# Substitutions in a nanobody directed at a Fluviicola peptidyl-prolyl isomerase

The site on this peptidyl-prolyl cis-trans isomerase from Fluviicola interleaves aromatic and aliphatic side chains with charged groups and exposed backbone. A binder had to cover the nonpolar parts without stranding the polar ones, whose hydrogen bonds to water are costly to lose. Every structure and binding outcome described here was computed, not measured.

Target sequence: MTVDTNMVVSLSYKLTNHKTGEHIEETSENQPMEFLYGVERIIPAFEVNIHGLKAGDTFEFDIPSAEAYGDKNDDHVALIPISVFFDETGKVDETQIKVGAILPMTDNEGNHLRGTILEMTDETVTMDFNHPLAGTDLLFKGTILDVRPATDEEIAHGHSHGAHGHHH

Starting nanobody (VHH) sequence: EVQLVESGGGLVQAGGSLRLSCAASGSIPSNTMSGWYRQAPGKQRVVVASILSDGNTYYSNSVKGRFTISRDNAKNTVYLQMNSLKPEDTAVYYCWLKILFGLEYWGQGTQVTVSS

Numbering runs sequentially along each chain, not by an antibody scheme. Each trial altered the best design so far and was compared with it. Residues belong to the binder unless assigned to the target.

## Trial 1: L to I at position 100

L to I at position 100, in CDR3, was predicted to be neutral for binding and was not kept. Leucine had rested against target P132, with backbone hydrogen bonds to target E25 and H131. Isoleucine retained the H131 bond and leaned on target E25 and L133 instead. This patch apparently accommodated either branching pattern.

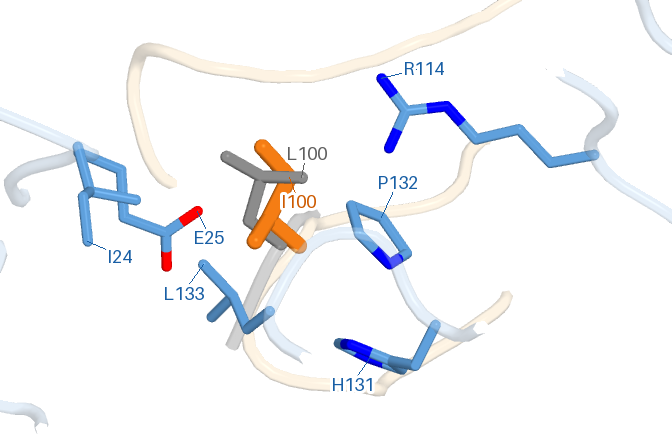
L to I at position 100 near target E25, H131, P132 and L133, with the old side chain gray, the new one orange and target residues blue. These views use one predicted model apiece and draw its polar contacts as dashes; the discussion ignores those that don't recur across predictions.

## Trial 2: S to N at position 30, Y to L at 58, Y to R at 105

The variant with N30 in CDR1, L58 in CDR2 and R105 in CDR3 was predicted to bind far worse and was discarded. S30 had made a backbone hydrogen bond with target E26, Y58 had covered target Q96, L103 and P104, and Y105 had lacked a steady partner. The variant could not be placed reliably, leaving the cause unresolved.

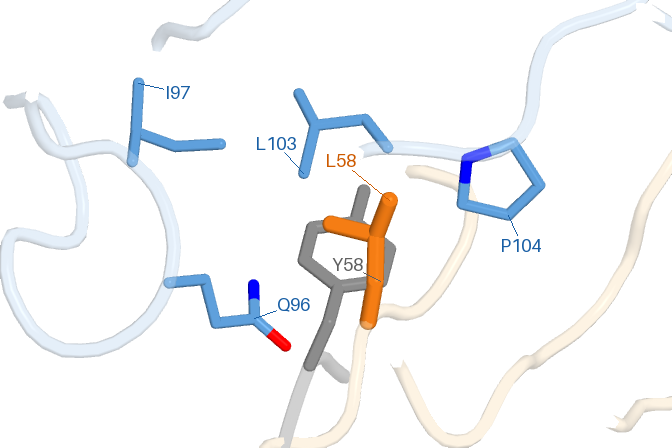
Y to L at position 58 beside target Q96, L103 and P104.

## Trial 3: Y to I at position 58, G to V at 102

Placing I58 in CDR2 and V102 in CDR3 greatly weakened predicted affinity, and neither was retained. No dependable complex emerged. The pair removed the ring lying on target L103 and P104 and enlarged a glycine that had grazed target Y69. Valine permits fewer backbone conformations than glycine and may have strained the loop, but its effect was not isolated.

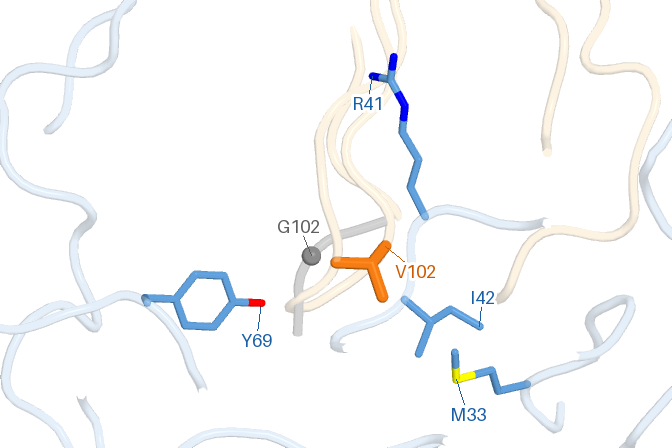
G to V at position 102 near target M33, I42 and Y69.

## Trial 4: I to T at position 99

I to T at position 99, in CDR3, was favorable for predicted binding and was carried forward. Neither residue touched the target steadily, and the small hydrogen-bond changes at E1 and S30 did not explain the gain. The smaller, more polar threonine may have acted through the shape of the loop.

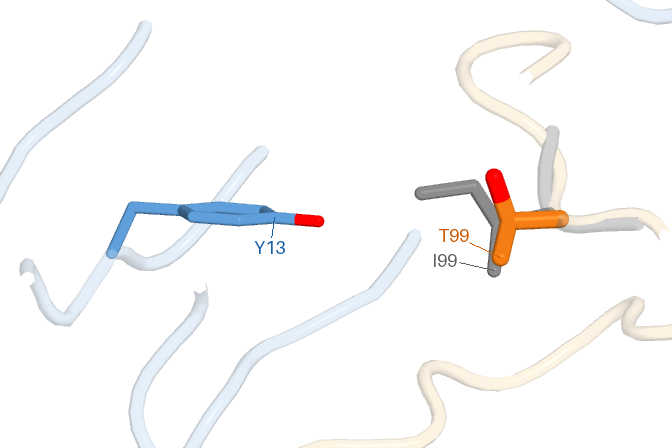
I to T at position 99, shown with target Y13.

## Trial 5: I to H at position 28, F to L at 101, Y to R at 105

The variant with H28 in CDR1 and L101 and R105 in CDR3 bound better in the prediction and became the best design so far. H28 only brushed target S28, where isoleucine had made no steady contact. L101 lost phenylalanine's contact with target F46 but kept target Y13, M33 and F140, along with the backbone hydrogen bond to target Y69.

Y105 had scarcely reached target R41, whereas R105 formed a salt bridge with target E40 and a hydrogen bond to the backbone of target E34. Binder L103 also settled against target F35 and E40. Charge pairing plausibly helped, although the substitutions were not separated and R105 had also been present in the unfavorable trial 2.

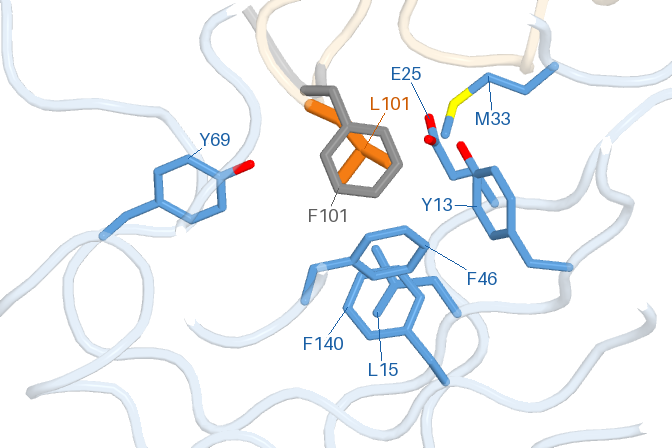
F to L at position 101 among target Y13, M33, F46, Y69 and F140.

## Trial 6: N to I at position 31, T to G at 57, E to V at 104

Introducing I31 in CDR1, G57 in CDR2 and V104 in CDR3 sharply lowered predicted affinity, and the set was dropped. N31 had hydrogen-bonded to target I24, E25 and R114, while isoleucine, which has no polar side-chain group, found no steady partner. Positions 57 and 104 were marginal contacts before and after. The pose shifted, with the loss of asparagine a likely but unproven contributor.

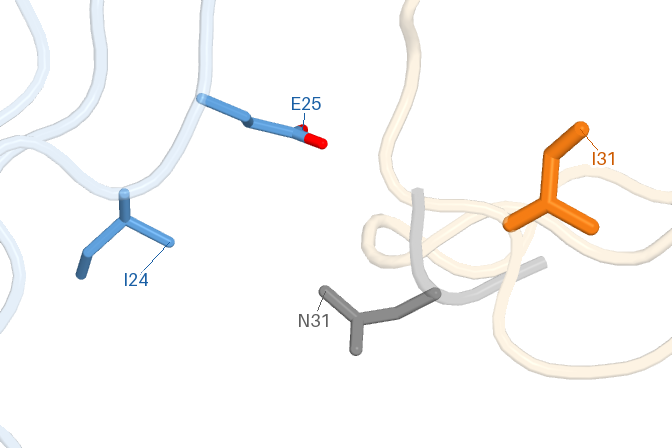
N to I at position 31 beside target I24 and E25.

## Trial 7: S to T at position 30, Y to L at 58

The pairing of T30 in CDR1 with L58 in CDR2 was favorable for modelled binding, and both were carried forward. Position 30 remained at the fringe, near target E25. The binder shifted, and position 58 exchanged tyrosine's contacts with target L103 and P104 for leucine's with target F85 and M105, suitable partners for an aliphatic side chain. The N31 side chain gained a hydrogen bond to target R114, and binder M33 reached target H112 and L113.

L58 had also appeared in trial 2, so its value may have depended on the surrounding sequence.

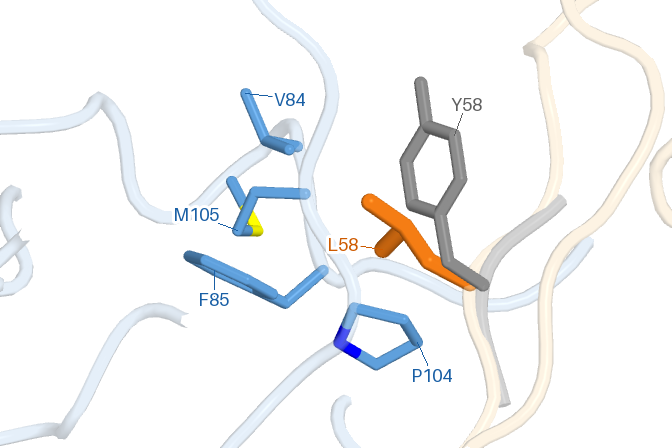
Y to L at position 58 near target F85, P104 and M105, with the old binder laid onto the new pose.

## Trial 8: P to V at position 29

The variant with P to V at position 29, in CDR1, was predicted to bind worse and was set aside. Both residues merely skimmed target E25, E26 and T27. Although CDR3 gained backbone hydrogen bonds, the N31 side chain lost its bond to target R114, and S50 its bond to target P104. Proline's ring may have held CDR1 in a useful conformation.

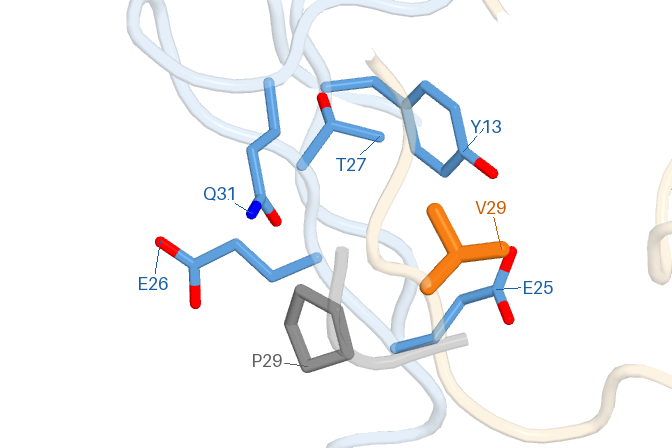
P to V at position 29 near target E25, E26 and T27.

## Trial 9: S to L at position 27, S to Q at 50, N to R at 56

Combining L27 in CDR1 with Q50 and R56 in CDR2 severely weakened computed affinity, so none was kept. S27 had touched target Q31, while S50 and N56 had hydrogen-bonded to the backbone of target P104 and I102, respectively. Longer side chains may not have fitted so close to that strand, but the modelled complex was too uncertain to show this.

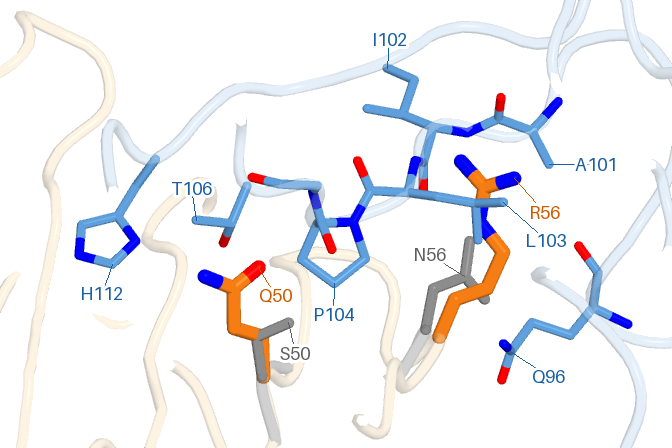
N to R at position 56 and S to Q at 50 near target Q96, I102 and P104, with the variant laid onto the earlier design's pose.

## Trial 10: T to I at position 30

T to I at position 30, in CDR1, was neutral for predicted binding, and threonine stayed. A glancing contact with target E25 gave way to one with target Q31, and S50 lost its hydrogen bond to target P104. The added nonpolar surface apparently found little to cover at this edge.

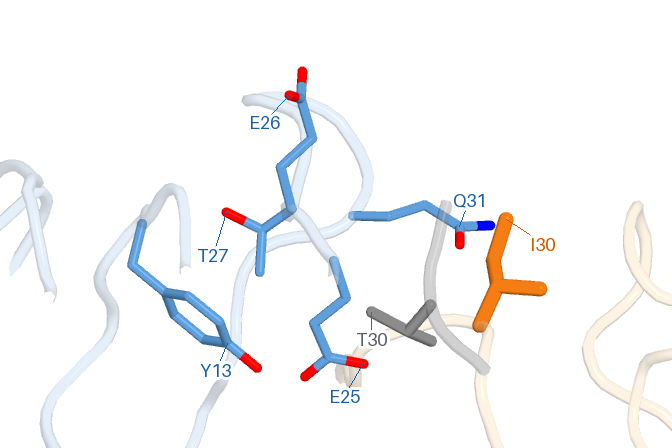
T to I at position 30 near target E25 and Q31.

## Trial 11: N to D at position 31, L to Y at 100, L to I at 103

The variant with D31 in CDR1 and Y100 and I103 in CDR3 was expected to bind far worse and was rejected. D31 replaced asparagine's hydrogen bonds to target R114 with a salt bridge. Y100 kept leucine's packing partners and added target R114, but its backbone bond moved from target H131 to Y69. Binder L103 had spanned target M33, F35, E40 and I42, whereas isoleucine touched only I42. Lost packing may have outweighed the new charge pair, though no substitution was tested alone.

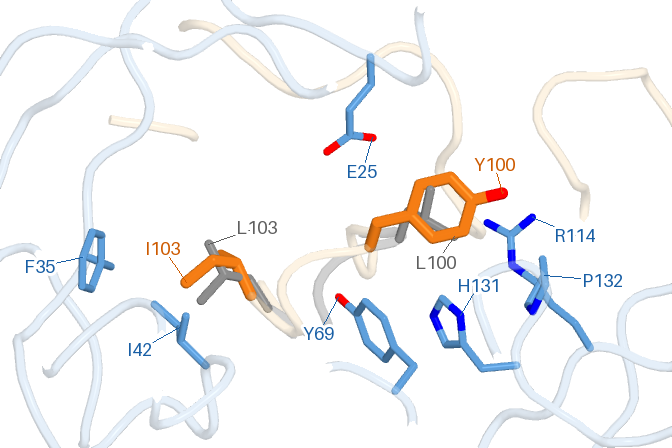
L to Y at position 100 and L to I at 103 near target F35, I42, R114 and H131.

## Trial 12: T to L at position 99

T to L at position 99, in CDR3, greatly reduced predicted affinity and was not adopted. Threonine had only grazed target R114, yet the leucine variant had no trustworthy placement. Together with trial 4, this suggested that a larger hydrophobic residue here disturbed the loop.

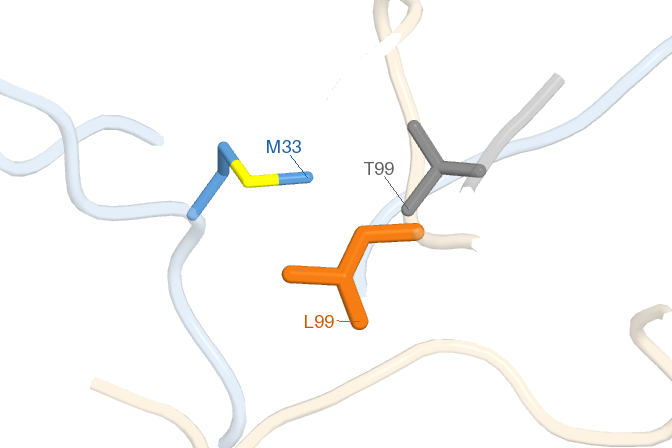
T to L at position 99, shown with target M33.

## Trial 13: S to Y at position 50

S to Y at position 50, in CDR2, was strongly unfavorable for predicted binding, and serine remained. It had sat against target P104 and hydrogen-bonded to its backbone. Tyrosine yielded no credible complex, probably because its ring needed more room, a reading also consistent with the glutamine in trial 9.

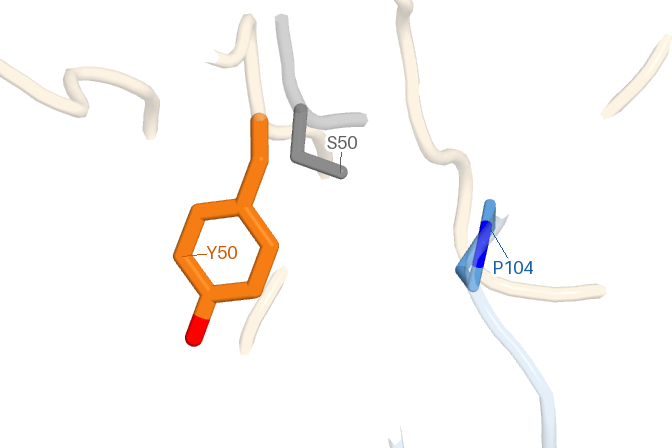
S to Y at position 50 beside target P104.

## Trial 14: L to R at position 101

The variant with L to R at position 101, in CDR3, bound far worse in the model and was discarded. Leucine had nestled among target Y13, M33, Y69 and F140, while arginine left the binding mode undefined. This pocket had accepted phenylalanine and leucine, and burying a charge in it was presumably too costly.

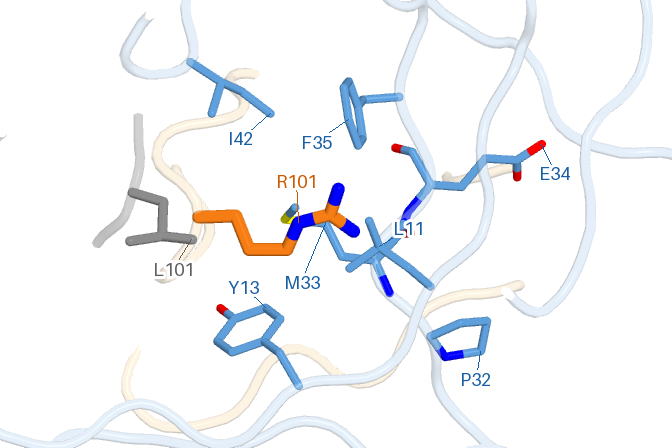
L to R at position 101 near target Y13, M33 and F35, with the variant laid onto the earlier design's pose.

## Trial 15: D to E at position 54, T to V at 99

Placing E54 in CDR2 and V99 in CDR3 markedly weakened predicted affinity, and both were dropped. D54 had brushed target I102, and the longer glutamate reached target R114 to form a salt bridge. V99 made no steady contact, N31 lost its backbone bond to target R114, and L101 lost touch with target M33. Valine resembles threonine in shape, so the hydroxyl may have mattered, but E54 could equally have been responsible.

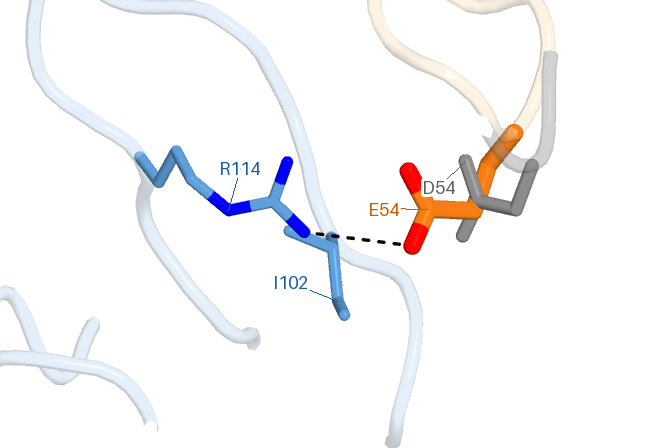
D to E at position 54 near target I102 and R114.

## Trial 16: N to V at position 56, L to R at 103, R to L at 105

The combination of V56 in CDR2 with R103 and L105 in CDR3 was highly unfavorable for computed binding and was not retained. No reliable arrangement was found. It removed the amide bonded to target I102, brought a charge to the patch around target F35 and I42, and eliminated the partner of target E40. Any of these could have contributed.

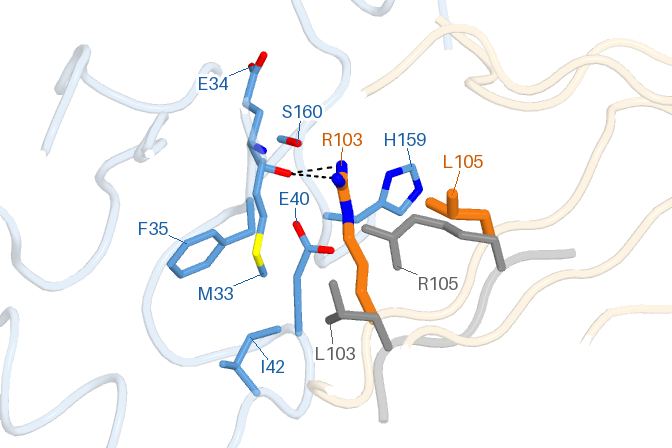
L to R at position 103 and R to L at 105 near target E34, F35, E40 and I42.

## Trial 17: L to D at position 52

The variant with L to D at position 52, in CDR2, was predicted to bind far worse, so leucine stayed. It had covered target I102, L103, P104 and R114, whereas aspartate only skirted I102 and R114. The nearby positive charge apparently could not compensate for the lost nonpolar packing.

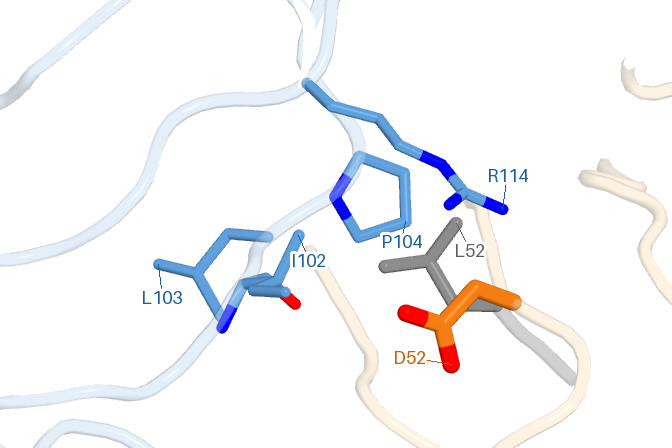
L to D at position 52 beside target I102, L103, P104 and R114.

## What the predictions favored

The best design overall came from trial 7. It carried H28, T30, L58, T99, L101 and R105, had a confidently modelled interface, and was predicted to bind far better than the starting nanobody.

Final sequence: EVQLVESGGGLVQAGGSLRLSCAASGSHPTNTMSGWYRQAPGKQRVVVASILSDGNTLYSNSVKGRFTISRDNAKNTVYLQMNSLKPEDTAVYYCWLKTLLGLERWGQGTQVTVSS

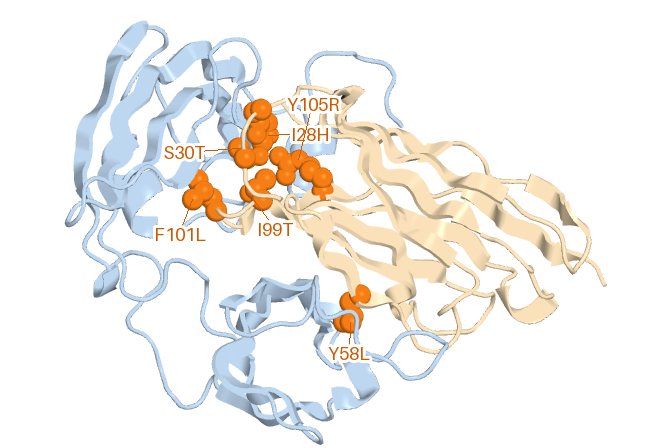
The final complex, with the target pale blue, the binder pale orange and side chains that differ from the start as orange spheres.

The predictions favored nonpolar side chains on the main packing surfaces. In CDR3, L101 occupied the pocket of target Y13, M33, Y69 and F140, binder L103 covered target F35 and I42, and leucine or isoleucine at 100 lay by the target loop around H131. In CDR2, L52 covered target I102 to P104, and L58 met target F85 and M105.

Around these, the favored design placed a small S50 and the amide of N56 against target backbone, N31 against target R114, and R105 opposite target E40. P29 and T99 were preferred despite little direct contact, while position 30 tolerated either threonine or isoleucine.

The predictions argued against charge at 52 or 101, bulk at 50, and larger hydrophobic residues at 99. New salt bridges to target R114 did not rescue variants that lost packing elsewhere.